# Shaping a minibinder against a transposase

The target is an IS204/IS1001/IS1096/IS1165 transposase DDE domain-containing protein from Ferrimicrobium acidiphilum, and the sequence used here may be just one domain of it.

Target sequence: MADPFHLIKIANTRLDETRRRVQQNILGHRGRGGDPLYRIRRLLNMAKEKLTEGANDKLTRFLEAGDPDNEVATSWRAKESLRELYTYRDPDLARDHLDALISDFTDNQRPPEVQLLGRTLKSWHDEIPAQ

The site is mostly helical and rich in acidic side chains, with nonpolar residues and a few arginines among them. Facing it is a minibinder of 71 residues.

Starting design: MSNLSDKQSIRLAFRLFPMFANGEVSPFPKEEQKILLEILKELYEKRKDKFGSMEWMLDEGIAKAEKKVAQ

Here is the predicted structure of the unmutated complex.
């Protein structure tokens, strides 16, 4: 069974991969200096509730500047949605939440890194022993 | 629906959402798809603030479902 720390680490890895891919696309059409996505790389991996107001403003502005198709923003929201799953005390709500996440993340229109995260969640769901 | 608790409504929305996201409503007559979509929208929109970090997913998924049902 996957523990929360492991799954969140995987989600942050997928998020970093999304950022790097989008960043590389932007660099191919723009100069290297001042890449807004690189400047927020650490903020993206932080838990939402630990962001100061100033950090959250920076995250928002730099996503607007560097993430025109909202791919990094989507991957960040996917990670945060997965983190919220682990706050539920009701196992039935948690299961319904997880099923919804898997269905959304594996949608063909989601960033490929989010789709991979969705497939990872699905495989862990399928491997959980009946208790 | 007026007698469902917020928790019951959220759970039902999370069970109904995958039917649209996975294309499981596609075999239903369009009128039934519209009814199911209106149910999902009512469960979600009346308590939107209670969906936490899932709000973005529901917003986008419902918008996508509206386009598909209108076809």
């Amino acid at each position: 069974m996957a523990d929360p720390f492991h799954l969140i680490k995987i989600a942050n890895t997928r998020l970093d991969e999304t950022r790097r891919r989008v960043q590389q696309n932007i660099l191919g059409h723009r100069g290297r200096g001042g890449d807004p996505l690189y400047r927020i790389r650490r903020l993206l991996n932080m838990a939402k509730e630990k962001l100061t107001e100033g950090a959250n403003d920076k995250l928002t502005r730099f996503l607007e500047a560097g993430d025109p198709d909202n791919e990094v923003a989507t991957s960040w929201r996917a990670k945060e949605s997965l983190r919220e799953l682990y706050t539920y005390r009701d196992p039935d709500l948690a299961r319904d939440h997880l099923d919804a996440l898997i269905s959304d993340f594996t949608d063909n229109q989601r960033p490929p890194e989010v789709q991979l995260l969705g497939r990872t969640l699905k495989s862990w769901h399928d491997e959980i022993p009946a208790q | 629906m007026s007698n469902l608790s917020d928790k019951q409504s959220i759970r039902l929305a999370f069970r109904l959402f995958p039917m649209f996201a996975n294309g499981e409503v596609s075999p239903f007559p369009k009128e039934e798809q519209k009814i199911l979509l209106e149910i999902l929208k009512e469960l979600y929109e009346k308590r939107k603030d209670k969906f936490g970090s899932m709000e973005w997913m529901l917003d986008e998924g419902i918008a996508k479902a509206e386009k598909k049902v209108a076809q």

All structures and binding outcomes here are computed predictions, and none has been measured in an experiment. Each variant is made from, and compared with, the working design, meaning the best design so far. Mutations always refer to the binder.

## Helices 1 and 3 along the acidic surface

Problem: What follows from A21R in helix 1 together with G52K in the loop before helix 3?

Solution: The variant ranks higher and becomes the working design. Binder Ala21 touches only target Ser103, whereas the long, positive arginine also forms salt bridges with target Asp104 and Asp107, despite lying near target Arg110. Binder Lys52 rests against target Glu84, which glycine hardly reaches. Both mutations bring positive charge to acidic residues, a plausible benefit, though neither can take the credit alone.

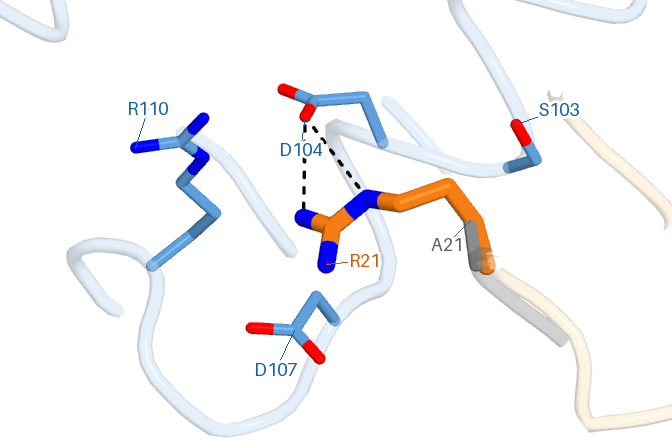
A21R is shown with the old side chain in gray, the new one in orange, and target Ser103, Asp104, Asp107 and Arg110 in blue. These views use one predicted model apiece and draw its polar contacts as dashes; only those that persist from model to model count as bonds in the text.

Problem: How does the design fare with M57Q and E60Y, both in helix 3?

Solution: Predicted affinity is far lower, and the binder cannot be placed with confidence. In the working design, Met57 lies against target Leu101, Asp104 and Phe105, while Glu60 pairs with target Arg110. Putting a polar amide in a partly greasy patch could be costly, as could giving up the salt bridge.

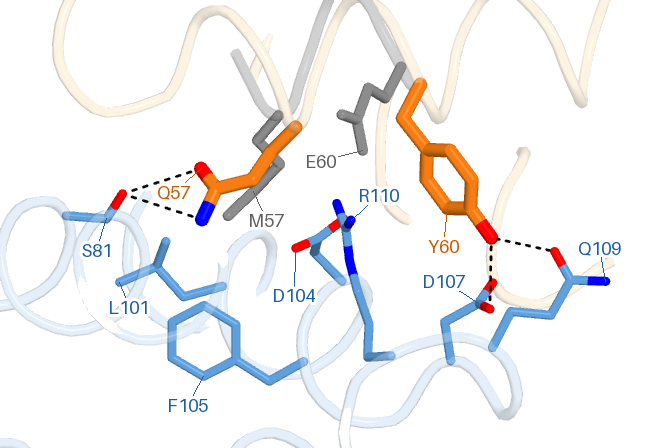
M57Q and E60Y appear beside target Leu101, Asp104, Phe105 and Arg110.

Problem: What does F14Q, in helix 1, do by itself?

Solution: The modelled interaction gets far weaker, with no reliable bound arrangement. Binder Phe14 sits among target Leu93, Asp96, His97 and Ala100, spanning successive turns of a helix. Flexible, polar glutamine probably cannot cover that surface as a broad, nonpolar ring does.

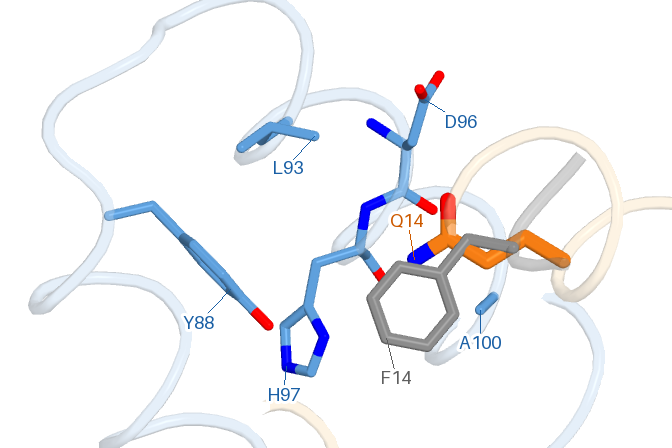
F14Q is shown among target Tyr88, Leu93, Asp96, His97 and Ala100.

Problem: Where does a variant rank with F14P in helix 1, S53Y in the loop and M57V in helix 3?

Solution: It ranks far lower, and its position on the target is uncertain. Proline removes the Phe14 ring and tends to disrupt helices. Bulky tyrosine replaces a serine that hydrogen bonds to target Ser81 and Glu84, and valine may be too short to match methionine's reach to target Leu101 and Phe105. Any of these could contribute.

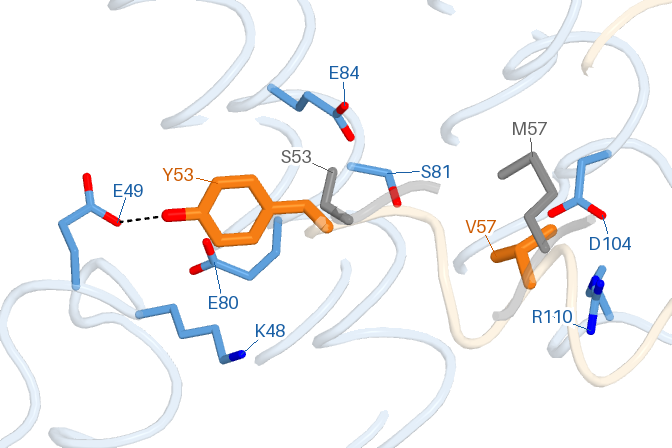
S53Y and M57V are drawn with target residues including Ser81, Glu84 and Asp104.

Problem: Helix 1 receives K7E, R11L and P18N. What happens to predicted affinity?

Solution: It is far lower. Binder Lys7 forms a salt bridge with target Asp90, but glutamate finds no lasting partner. Leu11 still touches target Asp92 and Leu93, yet cannot reproduce arginine's salt bridges to Asp92 and Asp96. Asn18 trades proline's contact with target Ser103 for Asp99 and Ala100, hydrogen bonding to the latter's backbone. The loss of charge pairing probably outweighs this new bond.

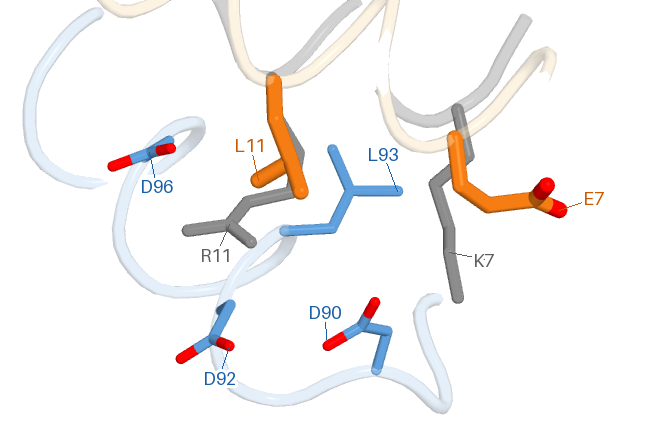
K7E and R11L are shown with target Asp90, Asp92, Leu93 and Asp96.

Problem: What is the effect of pairing F14N in helix 1 with M57V in helix 3?

Solution: The variant ranks far lower and yields no trustworthy complex. Both mutations shorten side chains that rest on the same target helix, Phe14 near target His97 and Met57 near target Leu101. Lost nonpolar packing is a likely cause, although this pair cannot show how much each contributes.

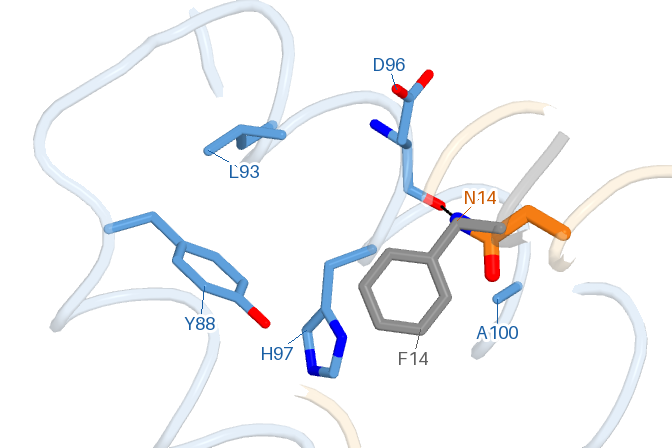
F14N appears with target Tyr88, Leu93, Asp96, His97 and Ala100.

## The binder's loops and neighbouring helices

Problem: How do the loop mutations P27K and S53A perform alongside E60D in helix 3?

Solution: The modelled interaction gets stronger, and all three enter the working design. Binder position 27 makes no persistent contact before or after. Ala53 gives up serine's side-chain hydrogen bond to target Glu84 but keeps the packing there, along with backbone hydrogen bonds to target Ser81 and Glu84. Asp60 retains the salt bridge to target Arg110, now with the like charge of target Asp104 nearby, and binder Lys64 loses its hydrogen bond to target Gln109. These contacts do not explain the gain.

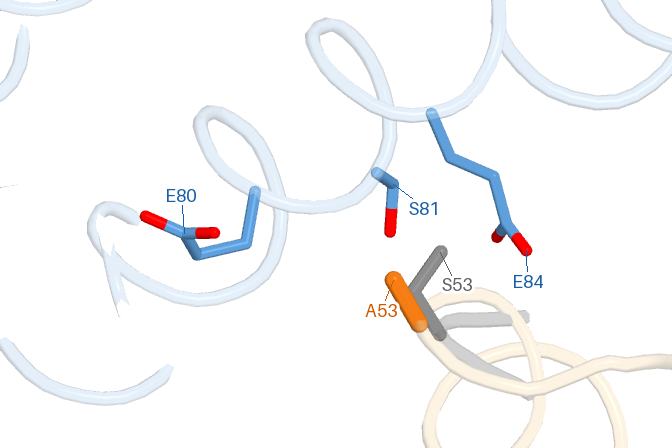
S53A is drawn beside target Glu80, Ser81 and Glu84.

Problem: What happens when F14N is the only mutation?

Solution: Predicted affinity is far lower, and no dependable placement emerges. Exchanging the ring that lies on target Leu93, Asp96, His97 and Ala100 for a small amide is enough to cause this. Together with F14Q, the result suggests that this position needs a large, nonpolar surface.

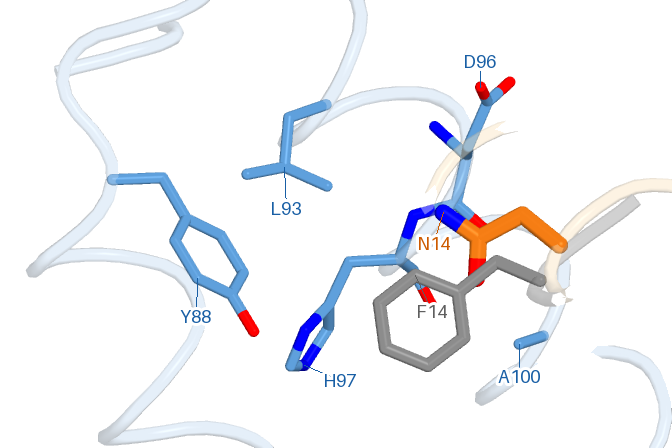
F14N, laid onto the earlier design's pose, is shown with target Leu93, Asp96, His97 and Ala100.

Problem: Helix 3 takes on aromatic rings through M57W, D60H and K64F. How does the variant rank?

Solution: It falls far below the working design, with no convincing bound position. Tryptophan may be too bulky where Met57 meets target Ala100, Leu101 and Asp104. Histidine removes the negative partner of target Arg110. Phe64 takes away a positive charge near that arginine, but any relief is insufficient to rescue the combination.

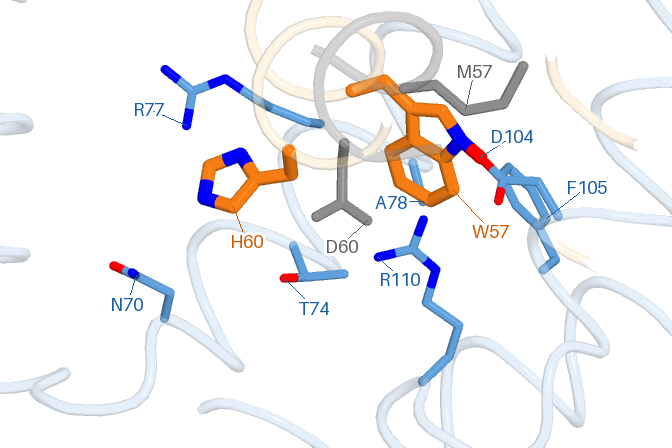
M57W and D60H appear with target residues including Asp104, Phe105 and Arg110.

Problem: What comes of the single mutation R11Y in helix 1?

Solution: The modelled interaction gets much weaker. Binder Arg11 lies against target Asp92 and Leu93 and forms a salt bridge with Asp96, whereas tyrosine holds no stable contact. The binder shifts, gaining contacts through Lys50 and Ala53 while losing some made by Lys7, Phe14 and Arg15. Arginine's charge and reach seem to hold helix 1 in place.

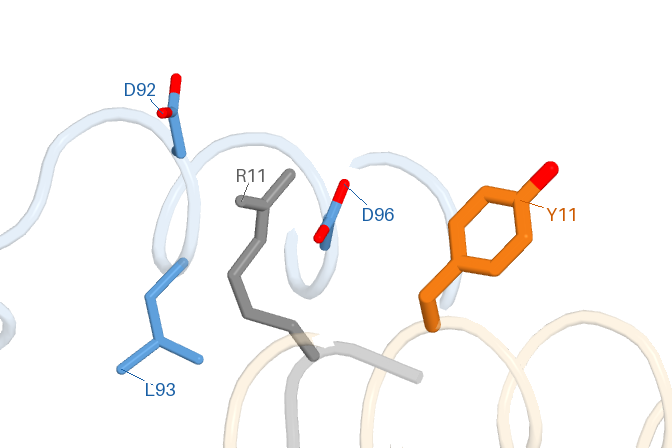
R11Y is shown next to target Asp92, Leu93 and Asp96.

Problem: How does the design respond to F17D and R21E in helix 1, plus A53V in the loop?

Solution: It ranks far lower, and where it would sit is unclear. Binder Phe17 normally touches target Ala100, and Arg21 pairs with target Asp104 and Asp107. Acidic replacements would probably be repelled by this stretch. Branched valine may also crowd the loop near target Ser81 and Glu84.

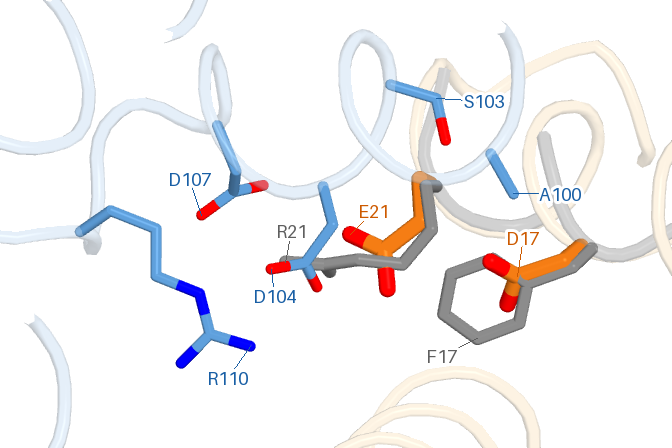
F17D and R21E, laid onto the earlier design's pose, appear with target Ala100, Asp104 and Asp107.

## The patches around target Ala100 and Ser81

Problem: What does P18V, within helix 1, do to predicted affinity?

Solution: Predicted affinity is higher, so Val18 joins the working design. Proline touches only target Ser103, while valine also covers Asp99 and Ala100. Nearby, binder Phe17 gains contact with target Asp104 and binder Asn22 hydrogen bonds to target Ser103, though the binder's Phe14, Arg15 and Arg21 each lose some packing. The benefit may come from valine's broader coverage, or from restoring the backbone NH that proline cannot offer a helix.

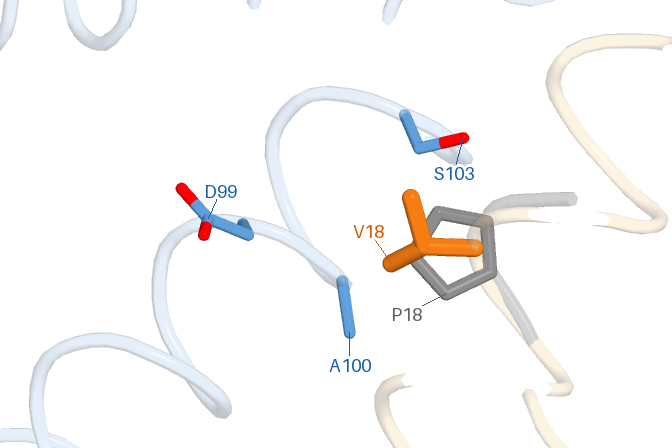
P18V is drawn with target Asp99, Ala100 and Ser103.

Problem: What results from A53G in the loop and W56Y in helix 3?

Solution: The variant ranks far lower. Binder Trp56 spreads across target Thr74, Arg77 and Arg110 and hydrogen bonds to Ser81. The smaller tyrosine stays on Arg77 and hydrogen bonds to Thr74, but misses the others. Gly53 keeps the backbone bond to target Ser81 and loses hold of Glu84. A smaller ring, a more flexible loop or both could be responsible.

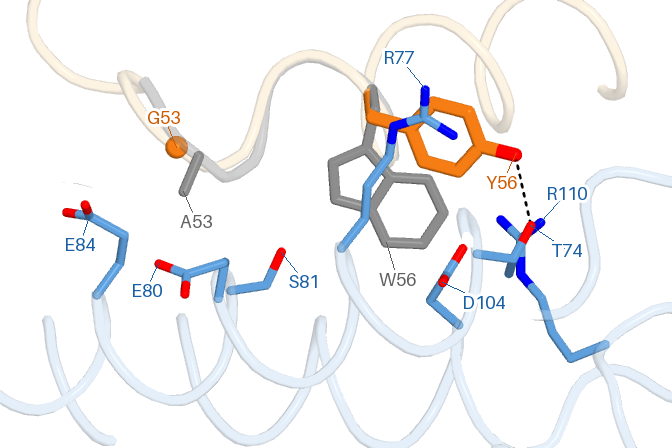
A53G and W56Y are shown with target Thr74, Arg77, Ser81, Glu84 and Arg110.

Problem: How does the loop mutation A53T fare alone?

Solution: The modelled interaction gets weaker. Threonine adds a side-chain hydrogen bond to target Glu84, but alanine's backbone bond to that residue disappears. Binder Met54 also loses contact with target Ser81, amid other packing changes. The branched side chain probably disturbs the loop's fit by more than its hydroxyl repays.

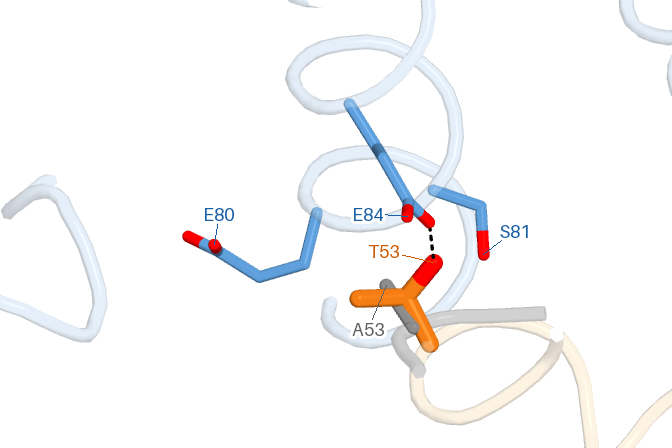
A53T appears beside target Glu80, Ser81 and Glu84.

## The surfaces near target Asp96 and Arg110

Problem: Where do R11Q, F14I and F17L, all in helix 1, leave the design?

Solution: Predicted affinity is far lower. Gln11 offers a hydrogen bond to target Asp96 in place of arginine's salt bridges to Asp92 and Asp96. Ile14 touches target Asp96 but no longer His97 or Ala100, and Leu17 loses phenylalanine's hold on target Ala100 and Asp104. Being nonpolar may not suffice at these ring positions, although the lost charge could also account for the result.

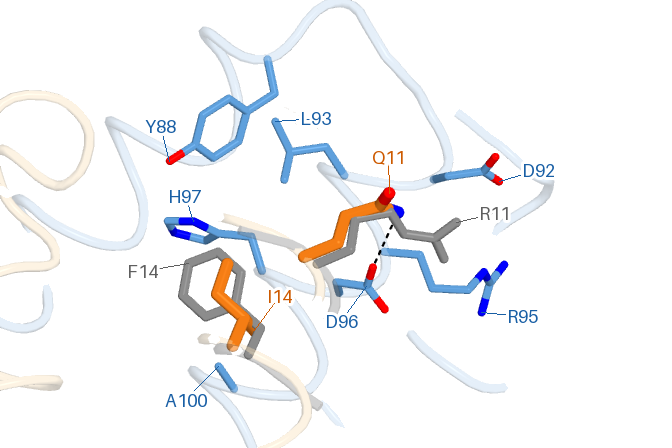
R11Q and F14I are drawn with target Asp92, Leu93, Asp96, His97 and Ala100.

Problem: What is the outcome of R15N in helix 1 with D60Y in helix 3?

Solution: This variant ranks lower. Binder Arg15 forms a salt bridge with target Asp96, which asparagine only grazes. Tyr60 leans on target Arg110 without aspartate's charge pairing. Losing these salt bridges plausibly outweighs gains elsewhere, such as a hydrogen bond from binder Lys64 to target Gln109.

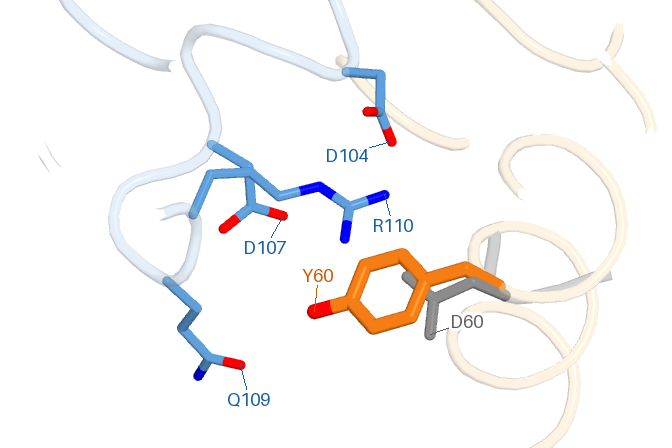
D60Y is shown with target Asp104, Asp107, Gln109 and Arg110.

Problem: How does helix 1 perform with R11Y, F17L and R21W?

Solution: The modelled interaction becomes far weaker, and the binder has no well-defined placement. Neutral rings replace the arginines that pair with target Asp92 and Asp96 at one end of the site and Asp104 and Asp107 at the other. Leucine also replaces the ring lying on target Ala100. R11Y alone is very costly in an earlier working design, so the other mutations' share is unknown.

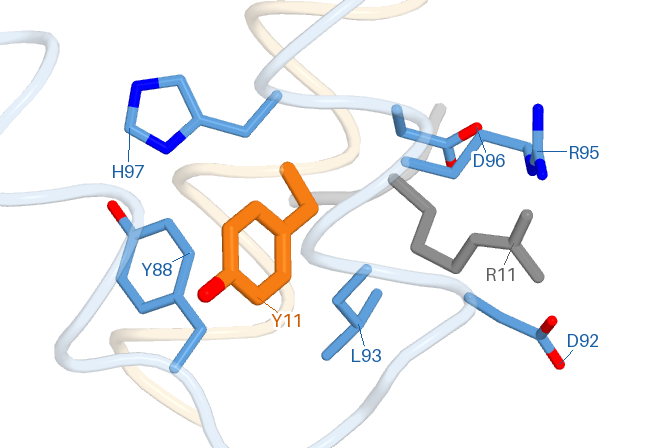
R11Y appears among target Asp92, Leu93, Arg95 and Asp96.

## The whole interface

The best design overall is the one reached with P18V. It carries P18V, A21R, P27K, G52K, S53A and E60D, ranks far higher than the start, and has a confidently predicted interface.

Final design: MSNLSDKQSIRLAFRLFVMFRNGEVSKFPKEEQKILLEILKELYEKRKDKFKAMEWMLDDGIAKAEKKVAQ

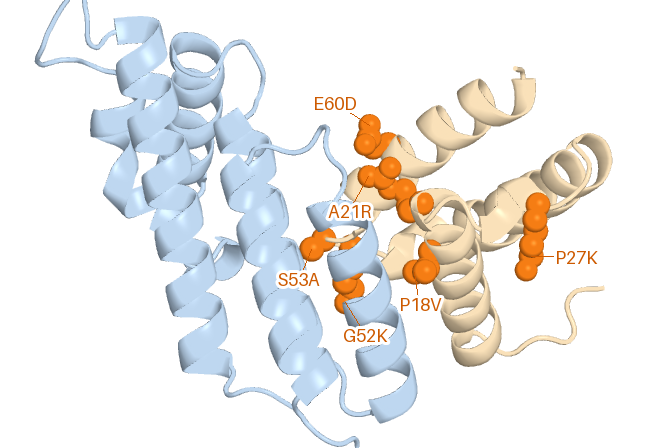
The final complex shows the target in pale blue and the binder in pale orange, with side chains that differ from the start as orange spheres.

The predictions favor a binder whose helix 1 lines up positive side chains with the target's aspartates: Lys7, Arg11 and Arg15 at one end and Arg21 at the other. Between them, they favor an aromatic ring at position 14 and valine over proline at 18. Single mutations support Arg11, Phe14 and Val18 directly.

In the binder's loop, they favor a small residue at 53 that preserves the backbone hydrogen bonds to target Ser81 and Glu84. Evidence from combined mutations, which is less certain, supports lysine at 52, large rings at 17 and 56, flexible, nonpolar methionine at 57, and an acid at 60 facing target Arg110.

The predictions argue against polar replacements for Phe14, neutral replacements for Arg11 and threonine at 53. More tentatively, they discourage acids on the contact face of helix 1 and polar, shorter or much bulkier substitutes for Met57.